# A minibinder against a DUF4410 domain-containing protein

The starting design was a 66-residue minibinder with three helices and a short C-terminal strand, set against a DUF4410 domain-containing protein. Computational predictions, not measurements, lie behind every structure and every statement about binding given here.

Target sequence: MNVAKMAALLGLATMATGCVSLSRSAAVEDLPKDWKTEARVADVRLTRGDLKVTDGFDALFKQRVQAKLDGCAKGQRPLRLEVKLDRFDKANPAMTALVGGANVLRSQARLVDVRTGKTVGDYAIGKTIVGSRLAVIKMGEAEEQLSDAFGEELCAQAFPAAVASR

Starting design: DDEEIKKELAAFIQKVFDEEDDDDDDDFGYAKRIAFLVDSFFKENGVDFDDFLKRNGGKPIEITAA

Predicted structure:
Amino acid sequence: MNVAKMAALLGLATMATGCVSLSRSAAVEDLPKDWKTEARVADVRLTRGDLKVTDGFDALFKQRVQAKLDGCAKGQRPLRLEVKLDRFDKANPAMTALVGGANVLRSQARLVDVRTGKTVGDYAIGKTIVGSRLAVIKMGEAEEQLSDAFGEELCAQAFPAAVASR
Amino acid sequence: DDEEIKKELAAFIQKVFDEEDDDDDDDFGYAKRIAFLVDSFFKENGVDFDDFLKRNGGKPIEITAA
Repeated sequence: MNVAKMAALLGLATMATGCVSLSRSAAVEDLPKDWKTEARVADVRLTRGDLKVTDGFDALFKQRVQAKLDGCAKGQRPLRLEVKLDRFDKANPAMTALVGGANVLRSQARLVDVRTGKTVGDYAIGKTIVGSRLAVIKMGEAEEQLSDAFGEELCAQAFPAAVASR
Repeated sequence: DDEEIKKELAAFIQKVFDEEDDDDDDDFGYAKRIAFLVDSFFKENGVDFDDFLKRNGGKPIEITAA
């Protein structure tokens, strides 16, 4: 009986170290009001060029960003999200352990009406995640962390009513 | 007074961004600089960075720069 509960008690010791999340984003062309309530994101496309990421990054980014957008864009009008990554900097593990670290993402996010091919939203998305020395493991998961942060920030920029209701 | 510290940090970060408005996108320079400056902010204010983050319940402290 107590053996099964010992595993549950170990789960209570999760020590999530927080971070400082810095947003420097802007709407180049904000979604029209009707799109904000009626849209869903049907597809996520990524252009990143020669940025230093792992081989599995494109699939990871698409999956995590899609999950965030499914939470904030719950309409029926299909958009395609086209993301161009301009910067993706991973924190140095040794520096993170000494003075803290930063994971940096800069990007352009275009929301395209699937049916017409017209861009209906365009956002500059900038996120910097700063961790303390105790955040070495979390900061070492830069691809997951920044993909989630991108999705959250795009939701805040393009679908703010859904974010406010959370 | 954690809310006052958050406000001071946000003002500090905004000042840093204002001073780098004409900066190129120097990948290594920016990331290392911002990490160092945040660490220095907490040291100068006598606030333990890790303790401050723990008091925020392990959630990210969100700062928006203009």

The binder's strand ran along the edge of a target sheet, with Ile61, Ile63 and Ala65 making backbone hydrogen bonds to the target's Cys19, Ser21 and Ser23. Helix 1 covered the target's neighboring Val20, Leu22 and Arg24. Helix 2 lay across the target's Gly101, Val104, Thr128 and Val130, while helix 3 reached Gly18 to Val20 and the region from Gly131 to Leu134. An acidic binder loop formed salt bridges with the target's Arg87 and Arg106.

Each trial was compared with the reference, meaning the best design up to that point. Mutations always refer to the binder.

## The face of helix 2

Trial 1 introduced K32D in helix 2, where the lysine had no stable contact with the target. The mutation was predicted to strengthen binding, and this design became the reference. Asp32 rested against the target's Met95. Elsewhere, the binder's Tyr30 moved its hydrogen bond from target Thr128 to Arg106, its Ile34 met target Ala102, and its Gly58 gained a backbone hydrogen bond to target Cys19. An acid may suit this helix better than a lysine because the opposing surface includes Arg87, Lys90 and Arg106, although Asp32 formed no salt bridge itself.

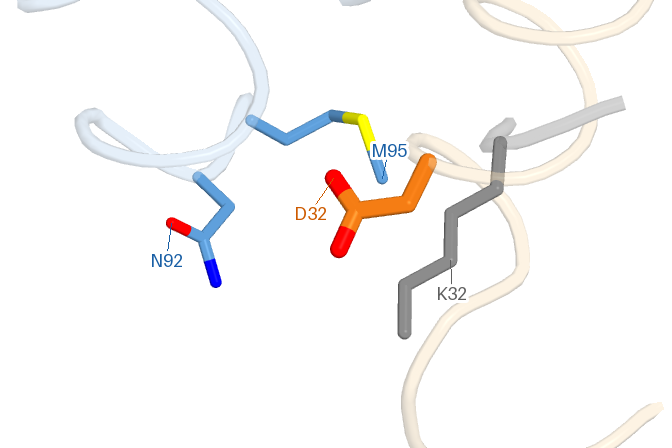
K32D near the target's Asn92 and Met95, with the old side chain in gray, the new one in orange and target residues in blue. Throughout, dashed lines are the polar contacts of just the one model drawn; some don't hold up in repeat predictions, and the text doesn't count them.

Trial 2 made A35N one turn further along, where the alanine sat against the target's Gly101. This was computed to be strongly unfavorable. Asn35 hydrogen-bonded to the backbone of target Gly100 and Gly101, but the new bonds made by binder Tyr30 and Gly58 disappeared. Glycines let a helix approach closely, so a larger, polar side chain probably cost more in fit and lost hydration than its hydrogen bonds repaid.

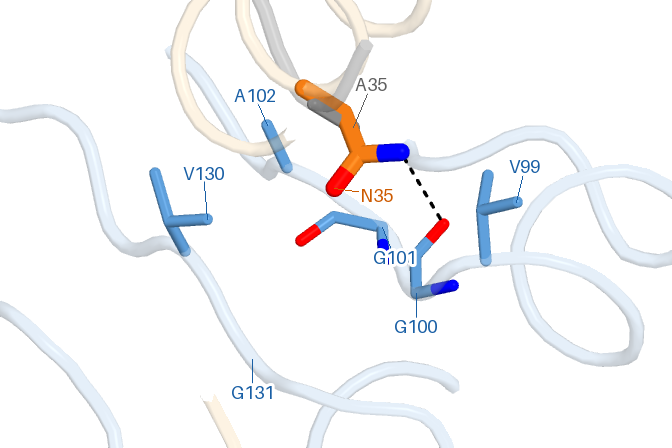
A35N beside the target's Val99 to Ala102, Val130 and Gly131.

## The strand and the flanking helices

In trial 3, D50E lengthened a helix 3 residue that hydrogen-bonded to the target's Ser132 and touched Leu134. Binding was predicted to weaken. Glu50 kept both interactions and added a hydrogen bond to the Leu134 backbone, so the local contacts did not explain the result. The cost may have arisen around the strand, where binder Gly58 and Ile61 lost backbone bonds to target Cys19 and Ser23.

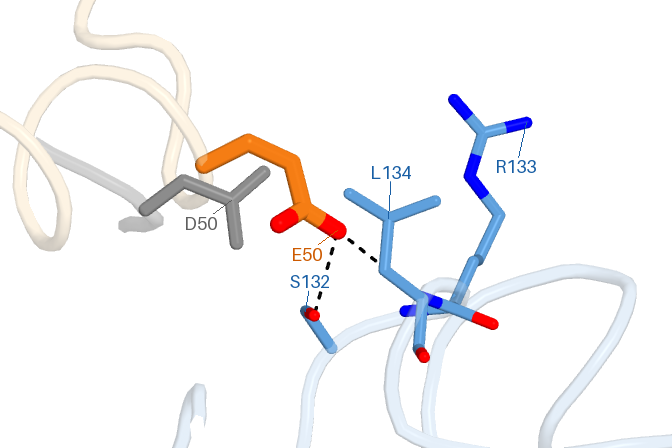
D50E next to the target's Ser132, Arg133 and Leu134.

Trial 4 tested I61V in the strand. The isoleucine lay against the target's Val20 and Leu22 and paired with the backbone of Ser21 and Ser23. The change was computed to be unfavorable. Val61 kept Val20 and Ser21 but no longer reached Leu22 or Ser23, suggesting that in this reference the extra methyl group helped seat the strand.

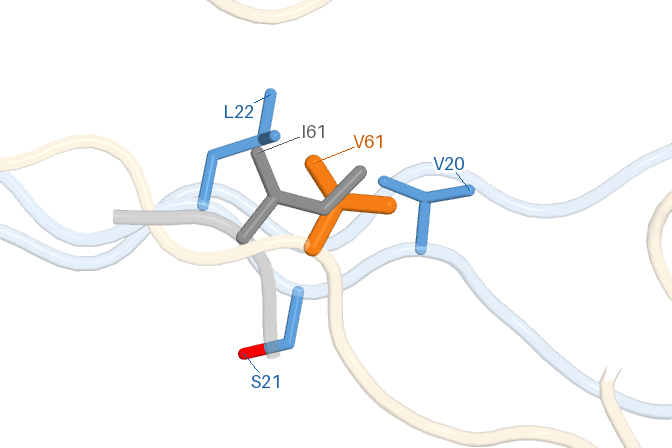
I61V against the target's Val20, Ser21 and Leu22.

Trial 5 combined A31M, D39L and A65G. In helix 2, Ala31 touched the target's Asp89 and Ala102, and Asp39 touched Val99. In the strand, Ala65 met target Arg24 and Ser25. Together the mutations were predicted to weaken binding greatly, and the binder could not be placed reliably. Methionine may have crowded a tight spot and glycine may have loosened the strand, but the effects could not be separated.

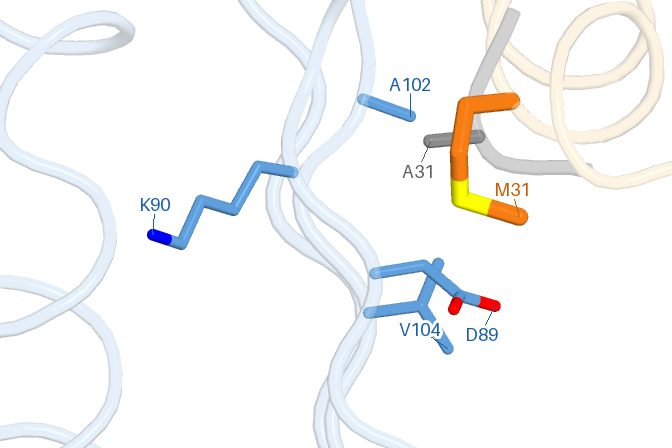
A31M among the target's Asp89, Lys90, Ala102 and Val104.

L53V, in trial 6, shortened a helix 3 leucine that spanned the target's Gly18, Cys19, Val20 and Ser132. The computed effect was unfavorable. Val53 reached only Gly18 and Cys19. Leucine's length probably helped bridge the two target segments, and valine is also less suited to a helix.

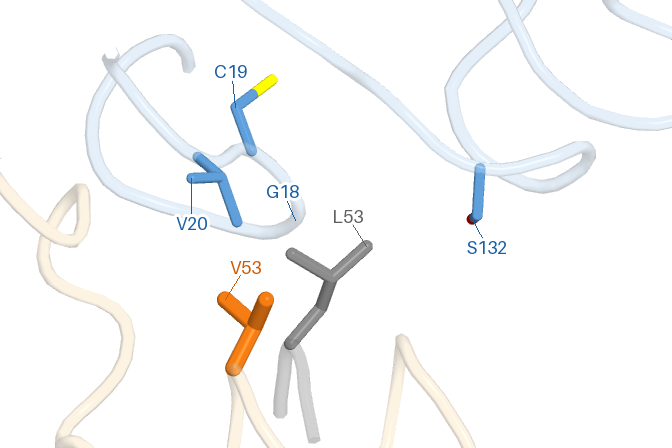
L53V with the target's Gly18, Cys19, Val20 and Ser132.

## Helix 1 and the target's Arg24

Trial 7 applied D18E to a helix 1 aspartate that formed a salt bridge with the target's Arg24. It was predicted to weaken binding. Glu18 held no lasting contact with the target. The charge was unchanged, so the longer, more mobile side chain likely placed it less well.

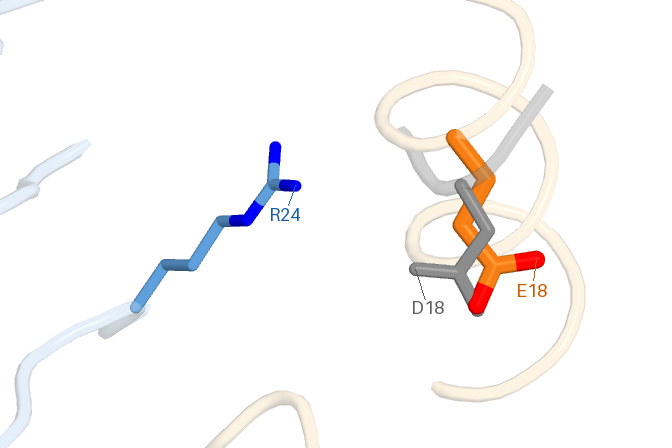
D18E and the target's Arg24.

Trial 8 changed the adjacent residue with F17N, replacing a ring that lay against the same arginine. This mutation was computed to be unfavorable. Asn17 only grazed the target's Leu22, Arg24, Arg106 and Thr128. An aromatic ring offers a broad surface to an arginine side chain, which a small amide presumably could not match.

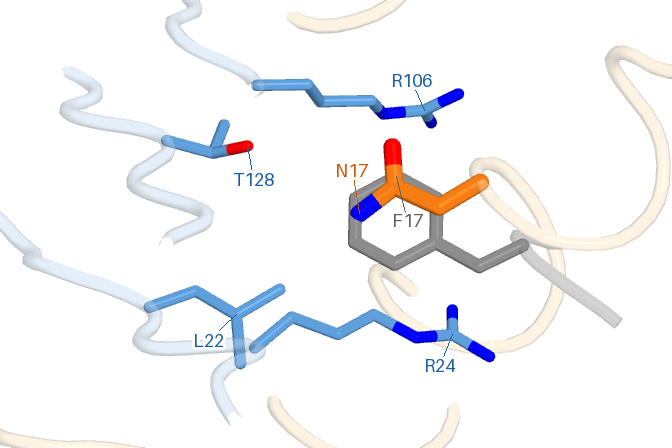
F17N amid the target's Leu22, Arg24, Arg106 and Thr128.

## The strand and its surroundings

In trial 9, E62S replaced a strand glutamate that sat near a like charge, the target's Glu153. The prediction was for weaker binding. Ser62 made only a glancing contact with target Ser23. Any relief from repulsion was apparently outweighed, perhaps because glutamate could also reach the target's Ser21 and Lys127, as it had in the starting design.

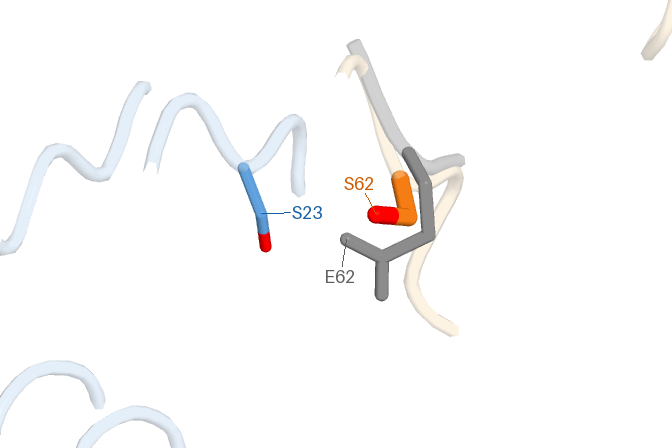
E62S beside the target's Ser23.

Trial 10 brought together Y30E, A31M and G58L. Tyr30 lay on the target's Arg87, Asp89 and Val104 and hydrogen-bonded to Arg106. Ala31 touched target Asp89 and Ala102, and Gly58, in the loop before the strand, bonded to the Cys19 backbone. The set was computed to be highly unfavorable, with no dependable binding arrangement. Losing the ring, crowding position 31 or restricting the loop could each have contributed. A31M was shared with trial 5, which cast suspicion on it, but it was never tested alone.

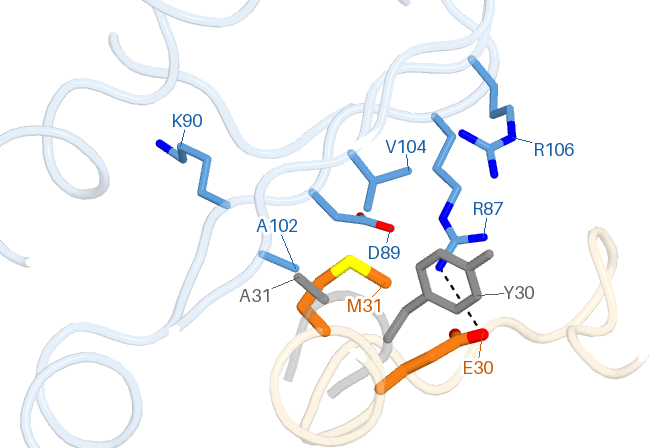
Y30E and A31M facing the target's Arg87, Asp89, Lys90, Ala102, Val104 and Arg106.

Trial 11 carried D25E, F49V and A65M. Asp25, in the acidic loop, formed a salt bridge with the target's Arg87. Phe49 in helix 3 covered target Val20, Val130 and Ser132, and Ala65 touched Arg24 and Ser25. The combination was predicted to weaken binding. The binder shifted on the target, leaving Glu25 without a regular partner and Val49 touching only Cys19. Met65 bonded to the Ser23 backbone and lay against Arg24. Loss of the large ring was a plausible cause of the shift, though not a demonstrated one.

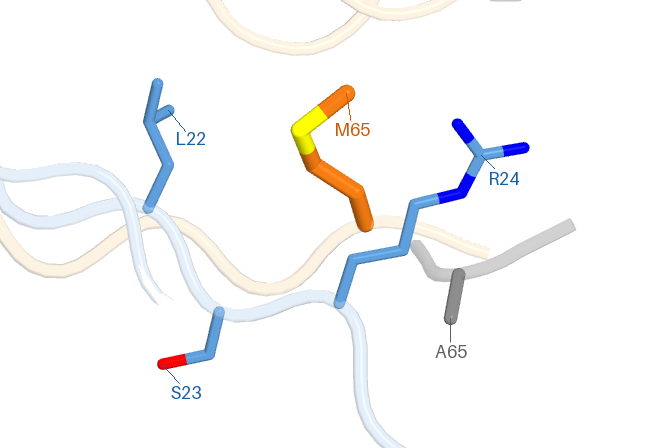
A65M by the target's Leu22, Ser23 and Arg24, with the old binder overlaid on the new pose.

Trial 12 grouped F49R, D50G and P60K. Phe49 sat on the target's Val20, Val130 and Ser132, Asp50 engaged Ser132 and Leu134, and the loop residue Pro60 just brushed Ser21. A large weakening of binding was predicted, and no credible placement emerged. A charge on a largely nonpolar patch and a glycine within a helix were both likely liabilities, but no single mutation could be blamed.

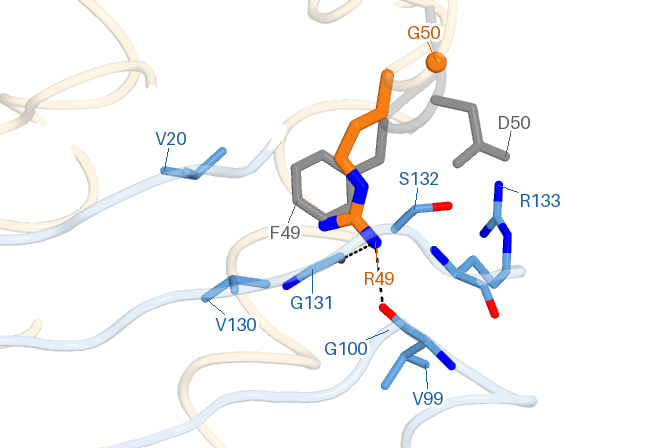
F49R and D50G near the target's Val20, Val99, Gly100 and Val130 to Arg133.

Trial 13 made K59S in the loop before the strand, where the lysine scarcely contacted the target's Ser21. It was computed to be unfavorable. Ser59 was similarly peripheral, skimming target Cys19, and its contacts offered no explanation. The strand did rearrange, with binder Ile61 gaining a backbone bond to Cys19 while losing Leu22 and Ser23.

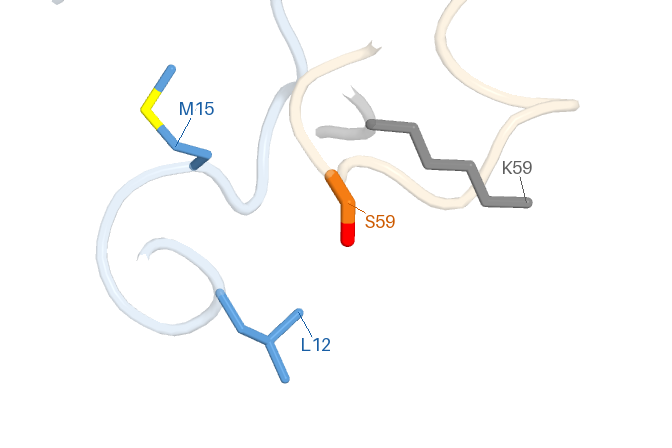
K59S with the target's Leu12 and Met15, the old binder being overlaid on the new pose.

## Helix 2 and the ends of the strand

Trial 14 used D32E to extend the aspartate resting on the target's Met95. Predicted binding was essentially unchanged, and the reference kept Asp32. Glu32 touched both Met95 and Asn92 of the target. The tie fitted the idea that charge mattered more than exact length here.

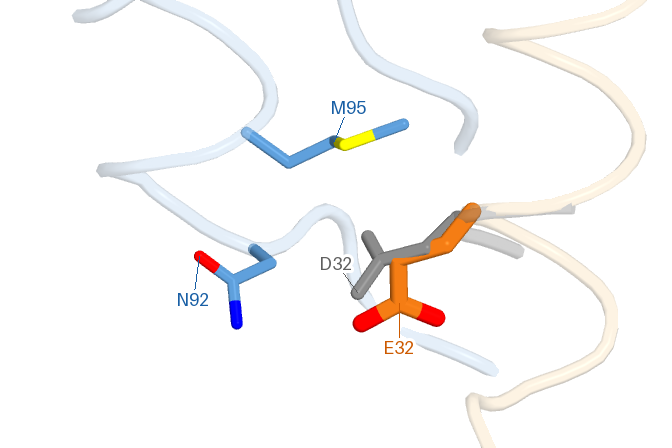
D32E near the target's Asn92 and Met95.

In trial 15, I61A trimmed the strand isoleucine that contacted the target from Val20 to Ser23. The mutation was computed to be very unfavorable. The binder moved, and Ala61 was left in marginal contact with target Val20 and Ser21. Since valine had cost less, a branched hydrophobic side chain seemed important for anchoring the strand.

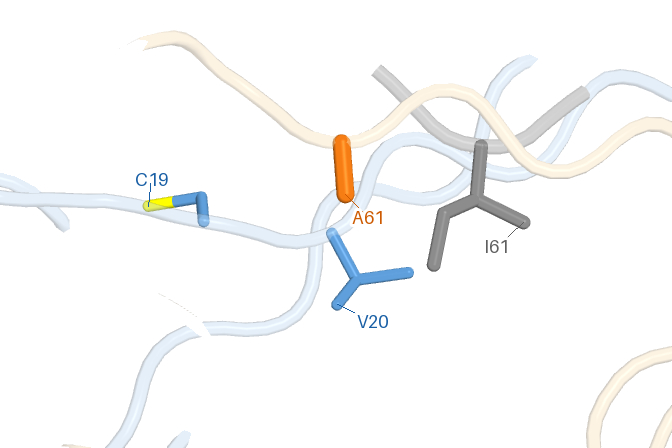
I61A by the target's Cys19 and Val20, with the old binder overlaid on the new pose.

Trial 16 placed A65V at the far end of the strand, where the alanine touched the target's Arg24 and Ser25. This was predicted to strengthen binding and gave a new reference. Val65 lay against Arg24 and made a backbone hydrogen bond to Ser23. The binder's Ile61 now paired with target Cys19 and Ser21 and left Leu22. Valine's preference for strand conformations probably steadied the pairing.

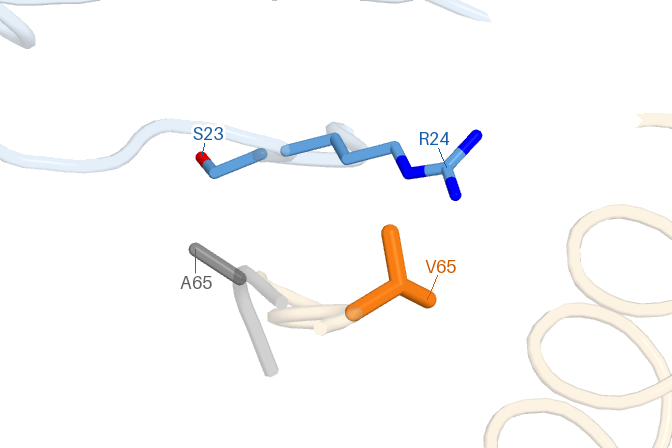
A65V at the target's Ser23 and Arg24, with the old binder overlaid on the new pose.

Trial 17 added D50E, I61V and A66Q. Asp50 hydrogen-bonded to the target's Ser132 and touched Leu134. Ile61 paired with target Cys19 and Ser21 and lay on Val20, while the terminal Ala66 made a backbone hydrogen bond to Arg24. The combination was computed to be favorable, and all three mutations entered the reference. Glu50 rested on Ser132 and Leu134 without the hydrogen bond, and Val61 and Gln66 kept their predecessors' contacts, so nothing obvious explained the gain. D50E and I61V had each been unfavorable alone in the earlier reference. With position 61 already away from Leu22, shortening it may have cost less, but credit could not be assigned to any one mutation.

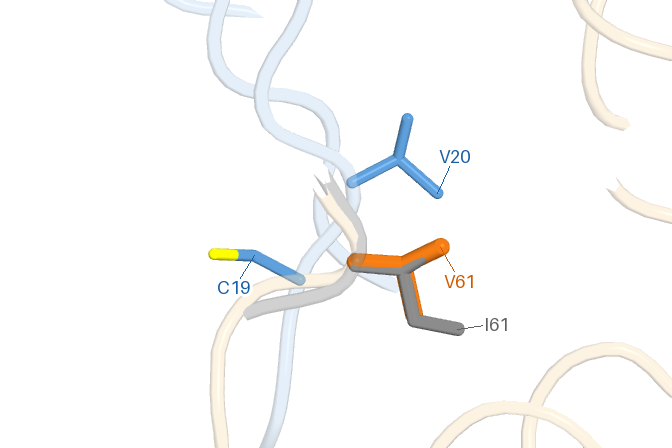
I61V against the target's Cys19 and Val20.

Trial 18 made A35N in this reference, where Ala35 still sat on the target's Gly101. It was predicted to weaken binding. Asn35 again bonded to the backbone of Gly100 and Gly101, while binder Asp32 and Asp39 lost touch with target Met95 and Val99. As in trial 2, the larger residue appeared to disturb the seating of helix 2.

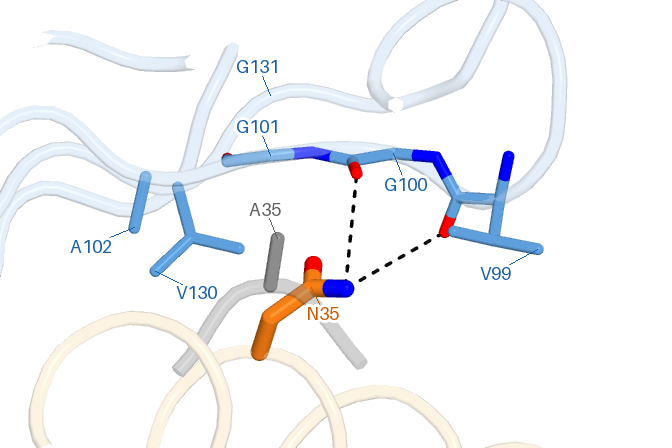
A35N beside the target's Val99 to Ala102, Val130 and Gly131.

## The complete interface

The best design came from trial 17 and carried K32D, D50E, I61V, A65V and A66Q. It was predicted to bind far more strongly than the starting design, with a confidently modelled interface.

Final design: DDEEIKKELAAFIQKVFDEEDDDDDDDFGYADRIAFLVDSFFKENGVDFEDFLKRNGGKPVEITVQ

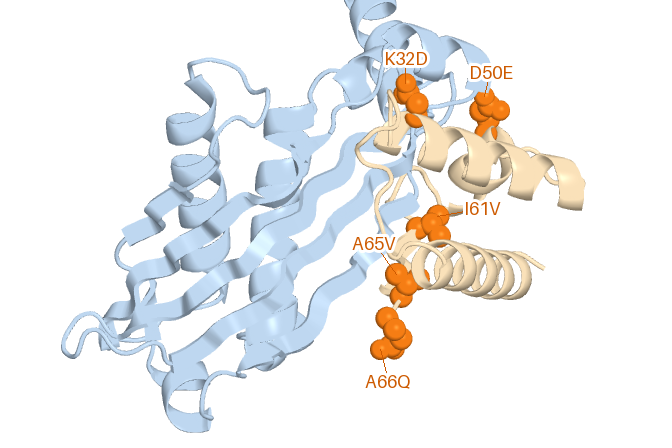
The final complex, with the target in pale blue, the binder in pale orange and side chains that differ from the start as orange spheres.

The predictions favored a binder strand paired with the target's Cys19 to Ser23, with branched hydrophobic residues at binder positions 61, 63 and 65 and glutamate at 62. Position 61 took isoleucine or, in the final context, valine, while alanine was too small. Around the strand, they favored keeping the binder's Phe17 against target Arg24 and its Leu53 against Gly18 and Cys19. Binder Phe49 and Tyr30 also carried the modelled interface, though they were changed only alongside other residues.

On helix 2, the predictions favored an acid over lysine at position 32 and alanine at 35, opposite the target's Gly101. Keeping position 31 small also looked prudent. Acidic binder residues complemented the target's Arg24, Arg87 and Arg106, with aspartate preferred to glutamate at 18. The changes to avoid were shrinking the hydrophobic anchors and adding bulk where helix 2 lay close to the target, even when that bulk brought new hydrogen bonds.